Interviewer: The target is epoxyqueuosine reductase QueH: MAPKLLLHGCCAHCTAYSFKYWQEQGFAVSVYWYNPNIHPFMEHQSRLEAMRKLSAEMGFELITEPSYHMAEYFKNVSANVDGRCRICFDMRLGQTAAYAAGHGYEYFSSSLFISPHQKHQDAVCSAEALAKETGVRFAYADLRKRYSDSRHITKPLDLYRQQYCGCVYSEYERFGKPNSPA

The starting antibody Fv, numbered sequentially along each chain, is: VH: EVQLLESGGGLVQPGGSLRLSCAASGFTFSKYEMSWVRQAPGKGLEWVSDISSSGWTIYYADSVKGRFTISRDNSKNTLYLQMNSLRAEDTAVYYCARDRGLWSGDAFDIWGQGTTVTVSS VL: QAVLTQPASLSASPGASASLTCTLRSGINVGTYRIYWYQQKPGSPPQYLLRYKSDSDKQQGSGVPSRFSGSKDASANAGILLISGLQSEDEADYYCMIWYSKAYVFGGGTKLTVL

Co-folded model of the target and the binder:
């Protein structure tokens, strides 16, 4: 039997190639959606709908949480907004590893590791620590040089295009200053 | 054949420094976490430090924090331990051990033969 | 308070079974930990035997005979290494280990004598 891998999907545009990559490595891959960091709620729903469209197109199983958990995100982040990215990774990857442990997934990974816009080392450190604690194995590949391959898959699908990392803090950082780059 | 081969042990005075190396062969080194484990003469096993496959996640035993630095060079399949401010209680055989990896959840399933460090006036 | 406690010595006859315990400190629940076991003979490095968390989460080390097995005694808060059909070559030091509080922690070891 192919080993089961639970792939956290941060967005459809990062997930397309990440899913293909791990499938080609011989894993039985399911995609896990847990992104309490995406605000406001309608932005979260737009990104989730793009993921649902990708799931239908590529034929992967998409697992979604019943709850958005936005309030828990702010509870965990509000005392240390400057250090929030590690906290955010710990929440999203922690839930993915916990789900994997409870549902017979031998491995977990994330589409975060293809993104050129994420704090890559912080995400790797978060996943490595979680793998140590949960016993679920972390499948790592640095896919940042393959981001264009993921966009080649998603571009013909005309999916919703996100314009900031996900949280309201990142939205303000991107758009909230005079002459800020788009 | 999977092998780990430690080197760099020797006699050193208190307060001195020593650098241990561990050459790995027969497996994909970059996909495994690695540890140093030591054993003082006539005593049990004591874990010293662990480094993730990426090299970015590092853990130390409290007894060595601030004095020892673990590192790895995945291009050379080599693990290192820089030991500074050495004390008599650091006298031990130092083992290199393969920790968990991509294809195995087993901890310390391969050990080297060890290299002896003696800290004595 | 040691995190893991093992008896210093244990004796058993050839052909009998030995049950080696690894007791976790009060306040640390054995049920949530994966316990690793190692054998060490004089003058040699340790050798990995097996790991055990539950019957669905366990692994025998490569080449380790099936007469070595792991289990837990929840009422004693202990991991158990069972060695059945004892042979003279089983005379060795045995260590348990867990990952606890961002560190690997070994027990003090048990010297098994086969008489």
């Amino acid at each position: 039997m192919a080993p089961k891998l639970l792939l956290h999907g941060c967005c459809a545009h990062c997930t397309a190639y990440s899913f293909k990559y791990w499938q080609e490595q011989g894993f039985a891959v399911s995609v896990y959606w847990y992104n309490p960091n995406i605000h406001p709620f309608m932005e979260h729903q737009s990104r989730l709908e793009a993921m649902r469209k990708l799931s239908a197109e590529m034929g992967f199983e998409l697992i979604t949480e019943p709850s958005y958990h936005m309030a828990e995100y702010f509870k965990n982040v509000s005392a240390n907004v400057d250090g929030r990215c590690r906290i955010c990774f710990d929440m999203r990857l922690g839930q993915t590893a916990a789900y994997a442990a409870g549902h017979g997934y031998e491995y977990f990974s994330s589409s975060l590791f293809i993104s050129p816009h994420q704090k890559h080392q912080d995400a790797v450190c978060s996943a490595e620590a979680l793998a140590k604690e949960t016993g679920v194995r972390f499948a790592y590949a640095d896919l940042r040089k393959r981001y264009s391959d993921s966009r080649h898959i998603t571009k013909p699908l005309d999916l919703y295009r996100q314009q900031y990392c996900g949280c309201v803090y990142s939205e303000y950082e991107r758009f909230g200053k005079p002459n800020s780059p788009a | 054949e999977v092998q780990l081969l430690e080197s760099g042990g020797g006699l050193v005075q208190p307060g001195g420094s020593l650098r241990l190396s561990c050459a790995a062969s027969g497996f994909t080194f970059s996909k495994y976490e690695m540890s140093w484990v030591r054993q003082a003469p006539g005593k049990g096993l004591e874990w010293v430090s662990d480094i993730s496959s990426s090299g970015w996640t590092i853990y130390y035993a409290d007894s060595v924090k601030g004095r020892f630095t673990i590192s790895r060079d995945n291009s050379k399949n080599t693990l290192y331990l820089q030991m500074n401010s050495l004390r008599a209680e650091d006298t031990a055989v130092y083992y290199c051990a393969r920790d968990r990896g991509l294809w195995s959840g087993d901890a310390f399933d391969i050990w080297g033969q060890g290299t002896t460090v003696t800290v004595s006036s | 308070q040691a995190v893991l406690t093992q008896p210093a010595s244990l004796s058993a006859s050839p052909g009998a079974s030995a049950s080696l315990t690894c007791t976790l400190r009060s306040g640390i629940n054995v049920g949530t930990y994966r316990i690793y076991w190692y054998q060490q003979k004089p003058g040699s490095p340790p050798q990995y035997l097996l790991r055990y968390k539950s019957d669905s989460d366990k692994q025998q080390g490569s080449g380790v005979p099936s007469r070595f097995s792991g289990s837990k005694d929840a009422s004693a808060n202990a991991g158990i290494l069972l060695i059945s059909g004892l042979q003279s070559e089983d005379e060795a030091d045995y260590y348990c280990m867990i990952w606890y509080s961002k560190a690997y922690v070994f027990g003090g070891g048990t010297k098994l004598t086969v008489l």

Designer: Nothing here comes from a binding experiment; all structures and effects are predictions.

Interviewer: The first candidate is VH D99L + VH W103D. The original aspartate forms a salt bridge with target K132, and the tryptophan's backbone hydrogen-bonds to target R137. Does predicted affinity improve?

Designer: No, predicted affinity drops. VH L99 only grazes the lysine, VH D50 also loses its bridge to it, and VH D103 bonds to the backbone of target Y140. Lost charge pairing probably hurts, though either swap could be responsible.

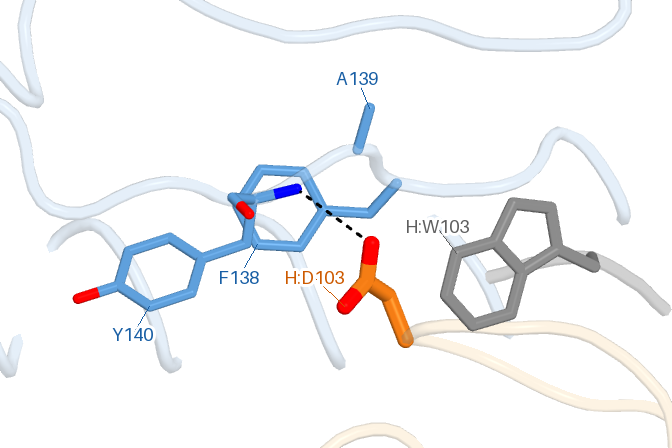
VH W103D is shown with target F138, A139 and Y140, the old side chain gray, the new orange and the target blue. In every panel, a dashed line is a polar contact in that particular model; only those that persist from model to model count as bonds in the text.

Interviewer: Next is VH L102Y + VH A107D + VH I110Y. Only the leucine has steady contacts, against target Y107 and A139. Is modelled binding weaker or stronger?

Designer: Probably neither, so the starting design stays. VH Y102 hydrogen-bonds to target E128 and rests against target F138 and Y140, apparently trading one set of contacts for another.

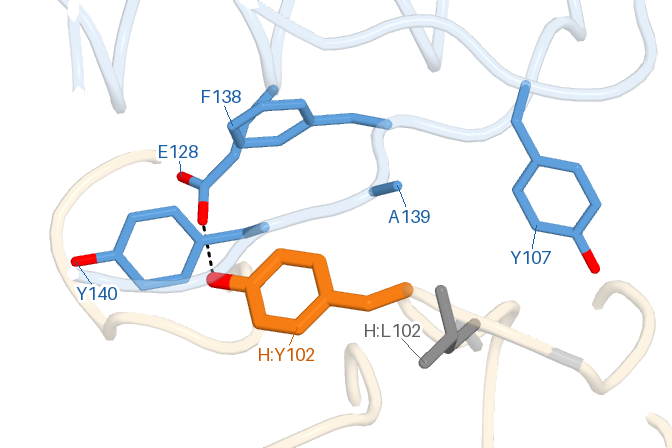
VH L102Y is shown with target Y107, E128, F138, A139 and Y140.

Interviewer: In VH S104Q + VL W99K, the outgoing serine brushes target R137 and the tryptophan lies against target K132. Is this predicted to hold on as well?

Designer: No, far less well, and the prediction finds no reliable placement. A lysine beside target K132 could repel it, but neither swap is isolated.

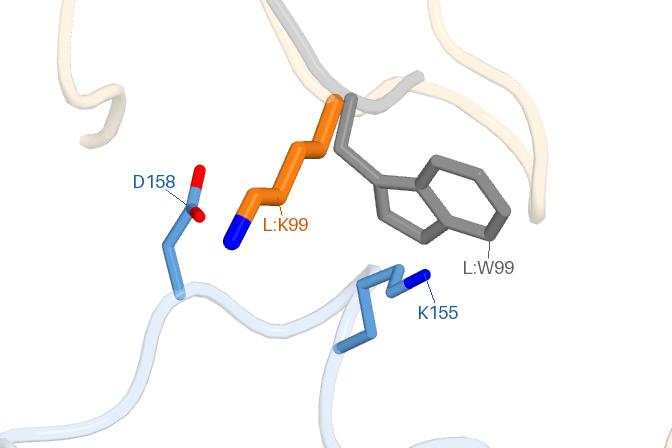
VL W99K is shown with target K155 and D158.

Interviewer: Take just VH A107D + VH I110Y, at CDR-H3 positions without steady contacts. Does it lose predicted affinity?

Designer: No, it gains slightly and becomes the current lead. Neither new residue engages the target, but VH W103 takes over the backbone bond to target Y107 from VH L102, and VH G101 bonds to target R137. The loop may settle differently, a small benefit that VH L102Y seems to cancel.

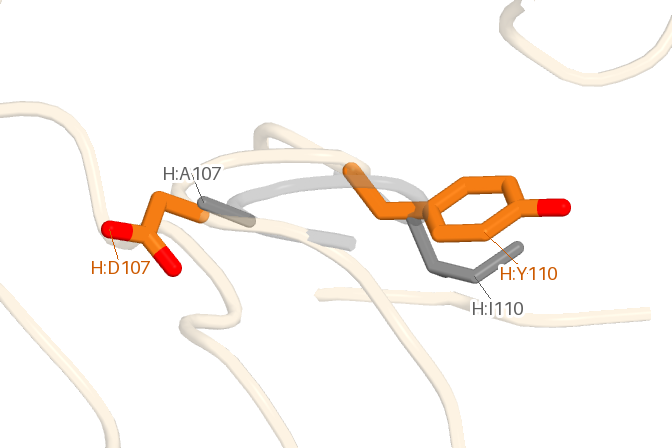
VH A107D + VH I110Y is shown, with no target residue close enough to draw.

Interviewer: VH D50Q + VL W99Q replaces an aspartate bridging to target K132 and a tryptophan that touches that lysine and bonds to target E133. Does computed affinity improve?

Designer: No, it falls sharply, leaving no dependable binding mode. Removing both a countercharge and an aromatic wall probably dismantles the lysine's pocket.

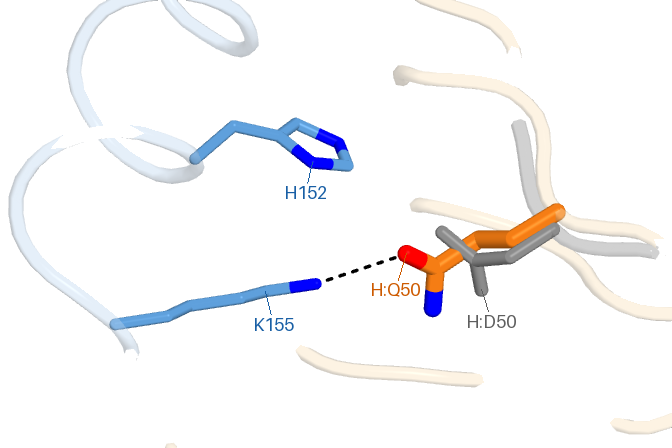
VH D50Q is shown with target H152 and K155.

Interviewer: For VH S54H + VH R100E, the old serine hydrogen-bonds to target E128, and the arginine to the backbone of target A131 and K132. Weaker than the current lead, or stronger?

Designer: Much weaker, the prediction says, with no trustworthy placement. Histidine may crowd the site, and glutamate cannot donate arginine's hydrogen bonds; either could matter.

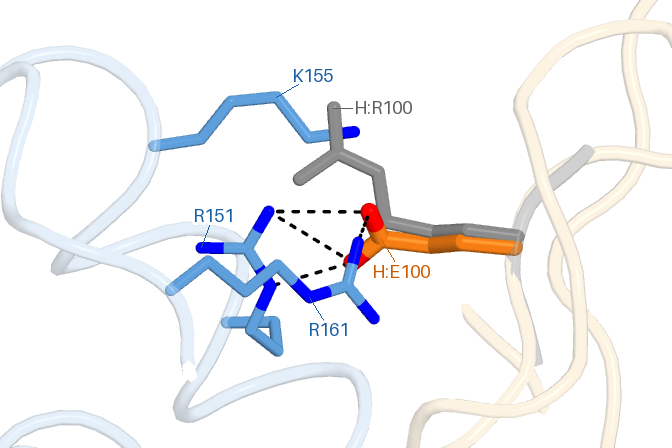
VH R100E is shown with target R151, K155 and R161.

Interviewer: VH K31H + VL D57N changes CDR-H1 and CDR-L2 residues that lack steady contacts. Does it still hold on as well?

Designer: Yes, and it is predicted to hold better, making it the current lead. Both positions stay out of contact. VH Y59 now meets target K132, while VH R100 shifts toward target G135. That may ease repulsion between the arginine and lysine, but the link to either swap is unclear.

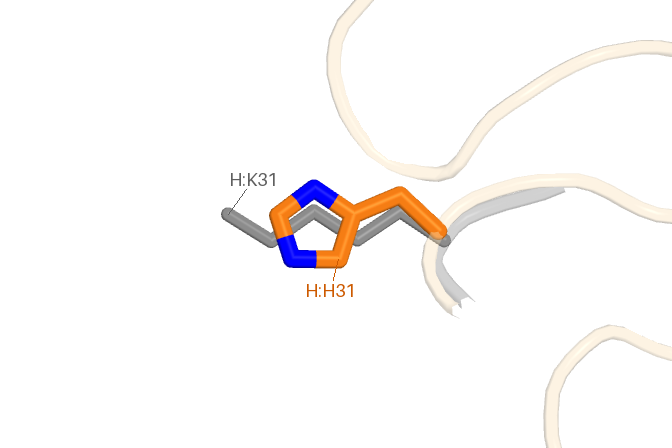
VH K31H is shown, with no target residue close enough to draw.

Interviewer: Consider VH H31K + VH S53K + VH D106E. Of the old residues, only the serine even brushes the target, at E128. Is affinity lost?

Designer: Yes, a large loss is predicted, with no convincing pose. Added lysines may be unwelcome near the pocket for target K132, but no contacts confirm that.

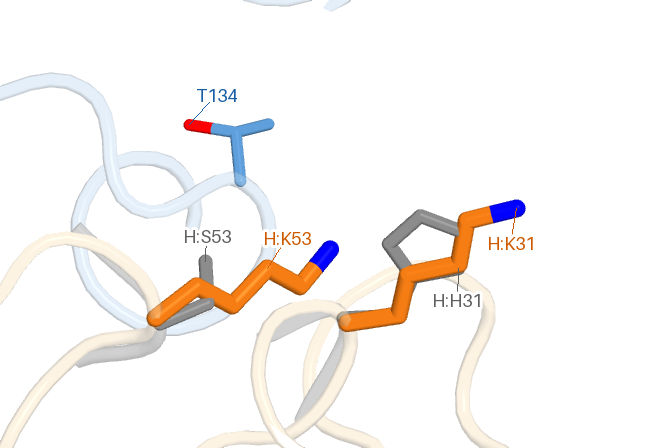
VH S53K + VH H31K is shown with target T134.

Interviewer: In VH S54T + VL T32K, the serine being replaced bonds to target E128, and the CDR-L1 threonine has no steady partner. Does affinity improve?

Designer: No, computed affinity is steady, and the current lead stays. VH T54 keeps the bond, presumably because it keeps a hydroxyl, and VL K32 finds no partner either.

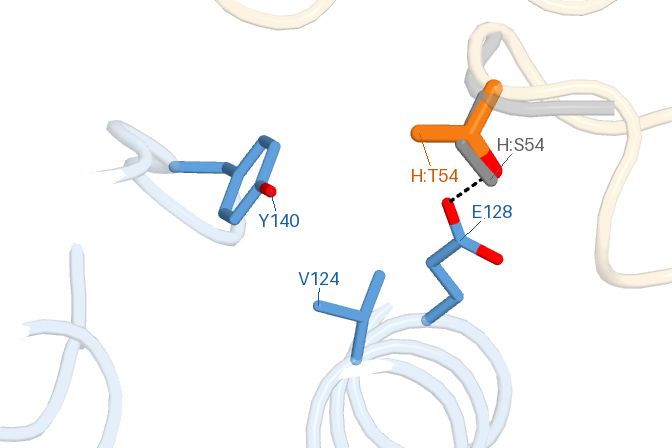
VH S54T is shown with target V124, E128 and Y140.

Interviewer: With VH H31D + VH S54T + VH D107E, again only the serine starts in contact, with target E128. Would binding be weaker or stronger?

Designer: Weaker, most likely, going by the prediction. VH T54 keeps its bond and reaches target Y140, but VH Y59 leaves target K132 and VH W103 leaves target W22. The longer acid at VH 107 might disturb CDR-H3, though it is not isolated.

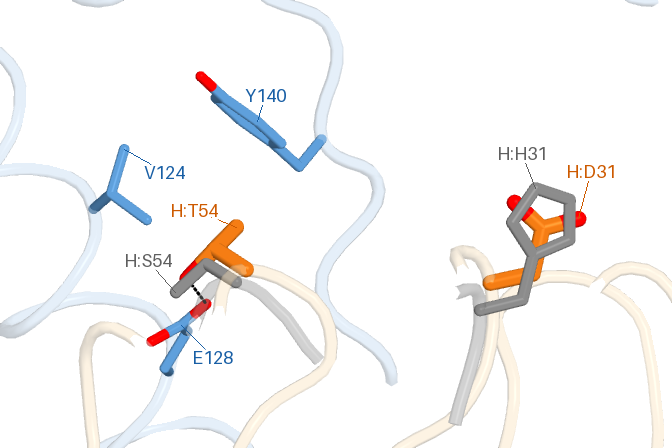
VH S54T + VH H31D is shown with target V124, E128 and Y140.

Interviewer: VH H31K + VH D106F alters residues with no lasting contact. Does it hold the target as well as the current lead?

Designer: No, it is expected to hold less well. VH F106 merely skims target R137, while VH W103 loses its packing against target W22 and A139. Either swap might unseat the loop indirectly.

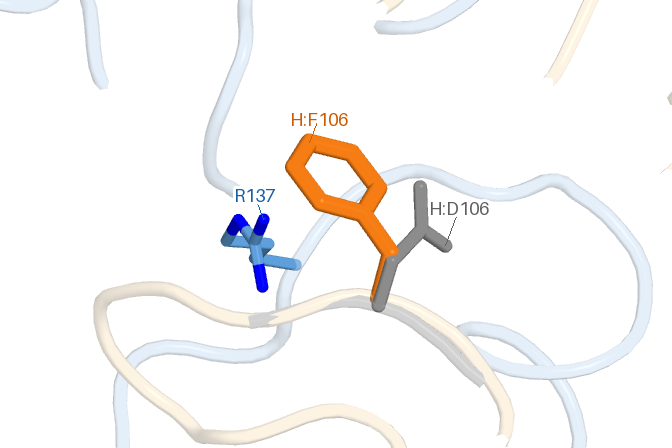
VH D106F is shown with target R137.

Interviewer: VH H31D + VL T32K also changes positions without steady contacts. Does it lose affinity?

Designer: No, modelled affinity is preserved, and the current lead stands. Neither new residue engages the target. VH W103 slips off target F27, apparently at little cost.

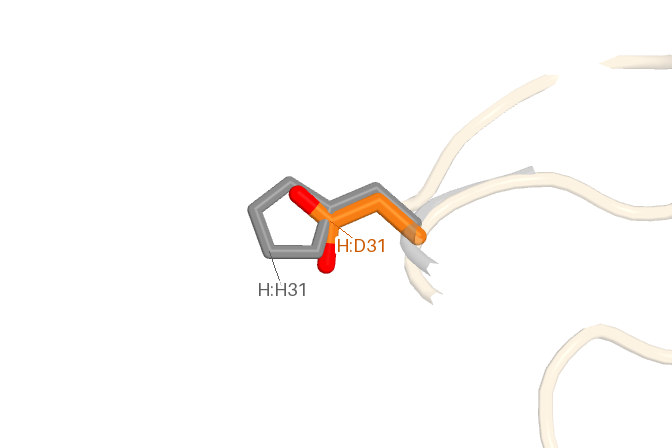
VH H31D is shown, with no target residue close enough to draw.

Interviewer: Now VH H31D + VH S54T + VL T32K, where the serine's bond to target E128 is the only existing contact. Does affinity improve?

Designer: Yes, predicted affinity improves slightly, and this becomes the current lead. VH T54 retains the bond and leans on target Y140. Its extra methyl may help, but apparently only in combination, since VH S54T + VL T32K is neutral.

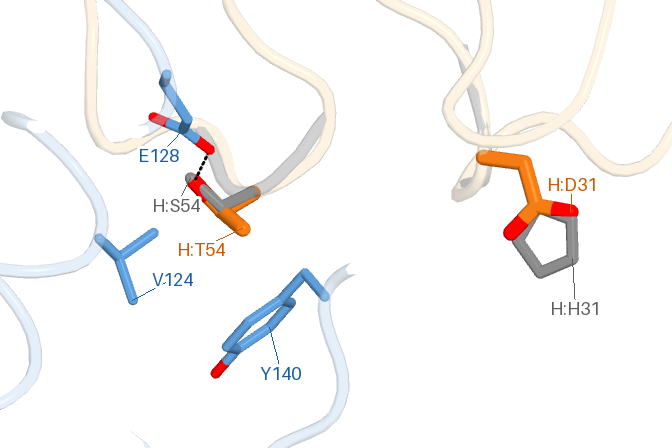
VH S54T + VH H31D is shown with target V124, E128 and Y140.

Interviewer: VH W56H replaces a CDR-H2 tryptophan lying across target H120, Q121 and V124. Weaker or stronger?

Designer: Far weaker in the prediction. Histidine still touches target Q121 and V124 but misses H120. Its smaller, more polar ring probably covers this helical surface poorly.

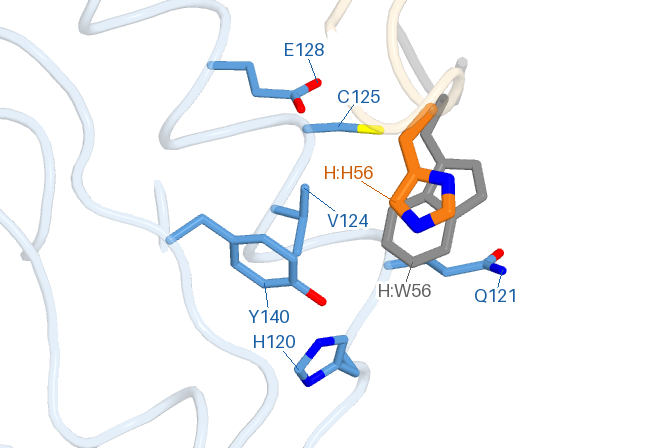
VH W56H is shown with target H120, Q121, V124, C125, E128 and Y140.

Interviewer: Which design is best overall?

Designer: The one carrying VH K31D + VH S54T + VH A107D + VH I110Y + VL T32K + VL D57N, predicted to bind far better than the start: VH: EVQLLESGGGLVQPGGSLRLSCAASGFTFSDYEMSWVRQAPGKGLEWVSDISSTGWTIYYADSVKGRFTISRDNSKNTLYLQMNSLRAEDTAVYYCARDRGLWSGDDFDYWGQGTTVTVSS VL: QAVLTQPASLSASPGASASLTCTLRSGINVGKYRIYWYQQKPGSPPQYLLRYKSDSNKQQGSGVPSRFSGSKDASANAGILLISGLQSEDEADYYCMIWYSKAYVFGGGTKLTVL

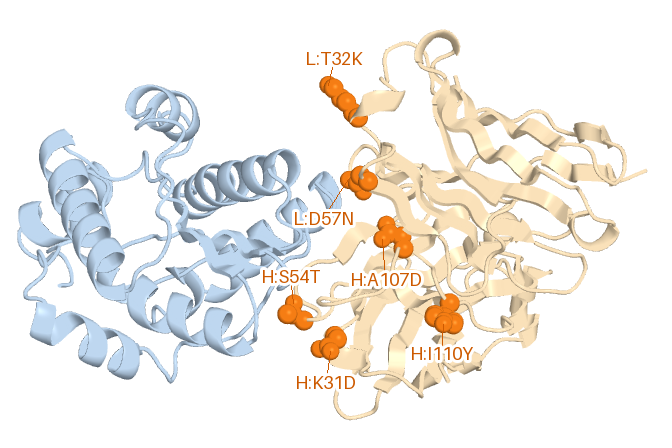
The final complex has the target in pale blue, the binder in pale orange and the changed side chains as orange spheres.

Interviewer: What does this target want from a binder?

Designer: The predictions favor enclosing target K132 with acids, VH E33, D50 and D99, and with aromatics, VH Y59 plus VL W99 and Y104. For target E128 they favor small hydroxyl residues at VH 52, 54 and 57, with serine or threonine acceptable at 54.

They also favor a large aromatic at VH 56, the one position changed alone. VH W103 supplies another against target W22, Y107 and A139, while the neighbouring CDR-H3 backbone bonds to target R137.

They argue against stripping the lysine's pocket or shrinking VH W56. Less certainly, because the swaps come bundled, they disfavor lysine at VH 31 or 53, histidine at VH 54, and replacing VH R100, W103 or D106. The predicted gains come from keeping the core chemistry and changing mostly residues outside direct contact.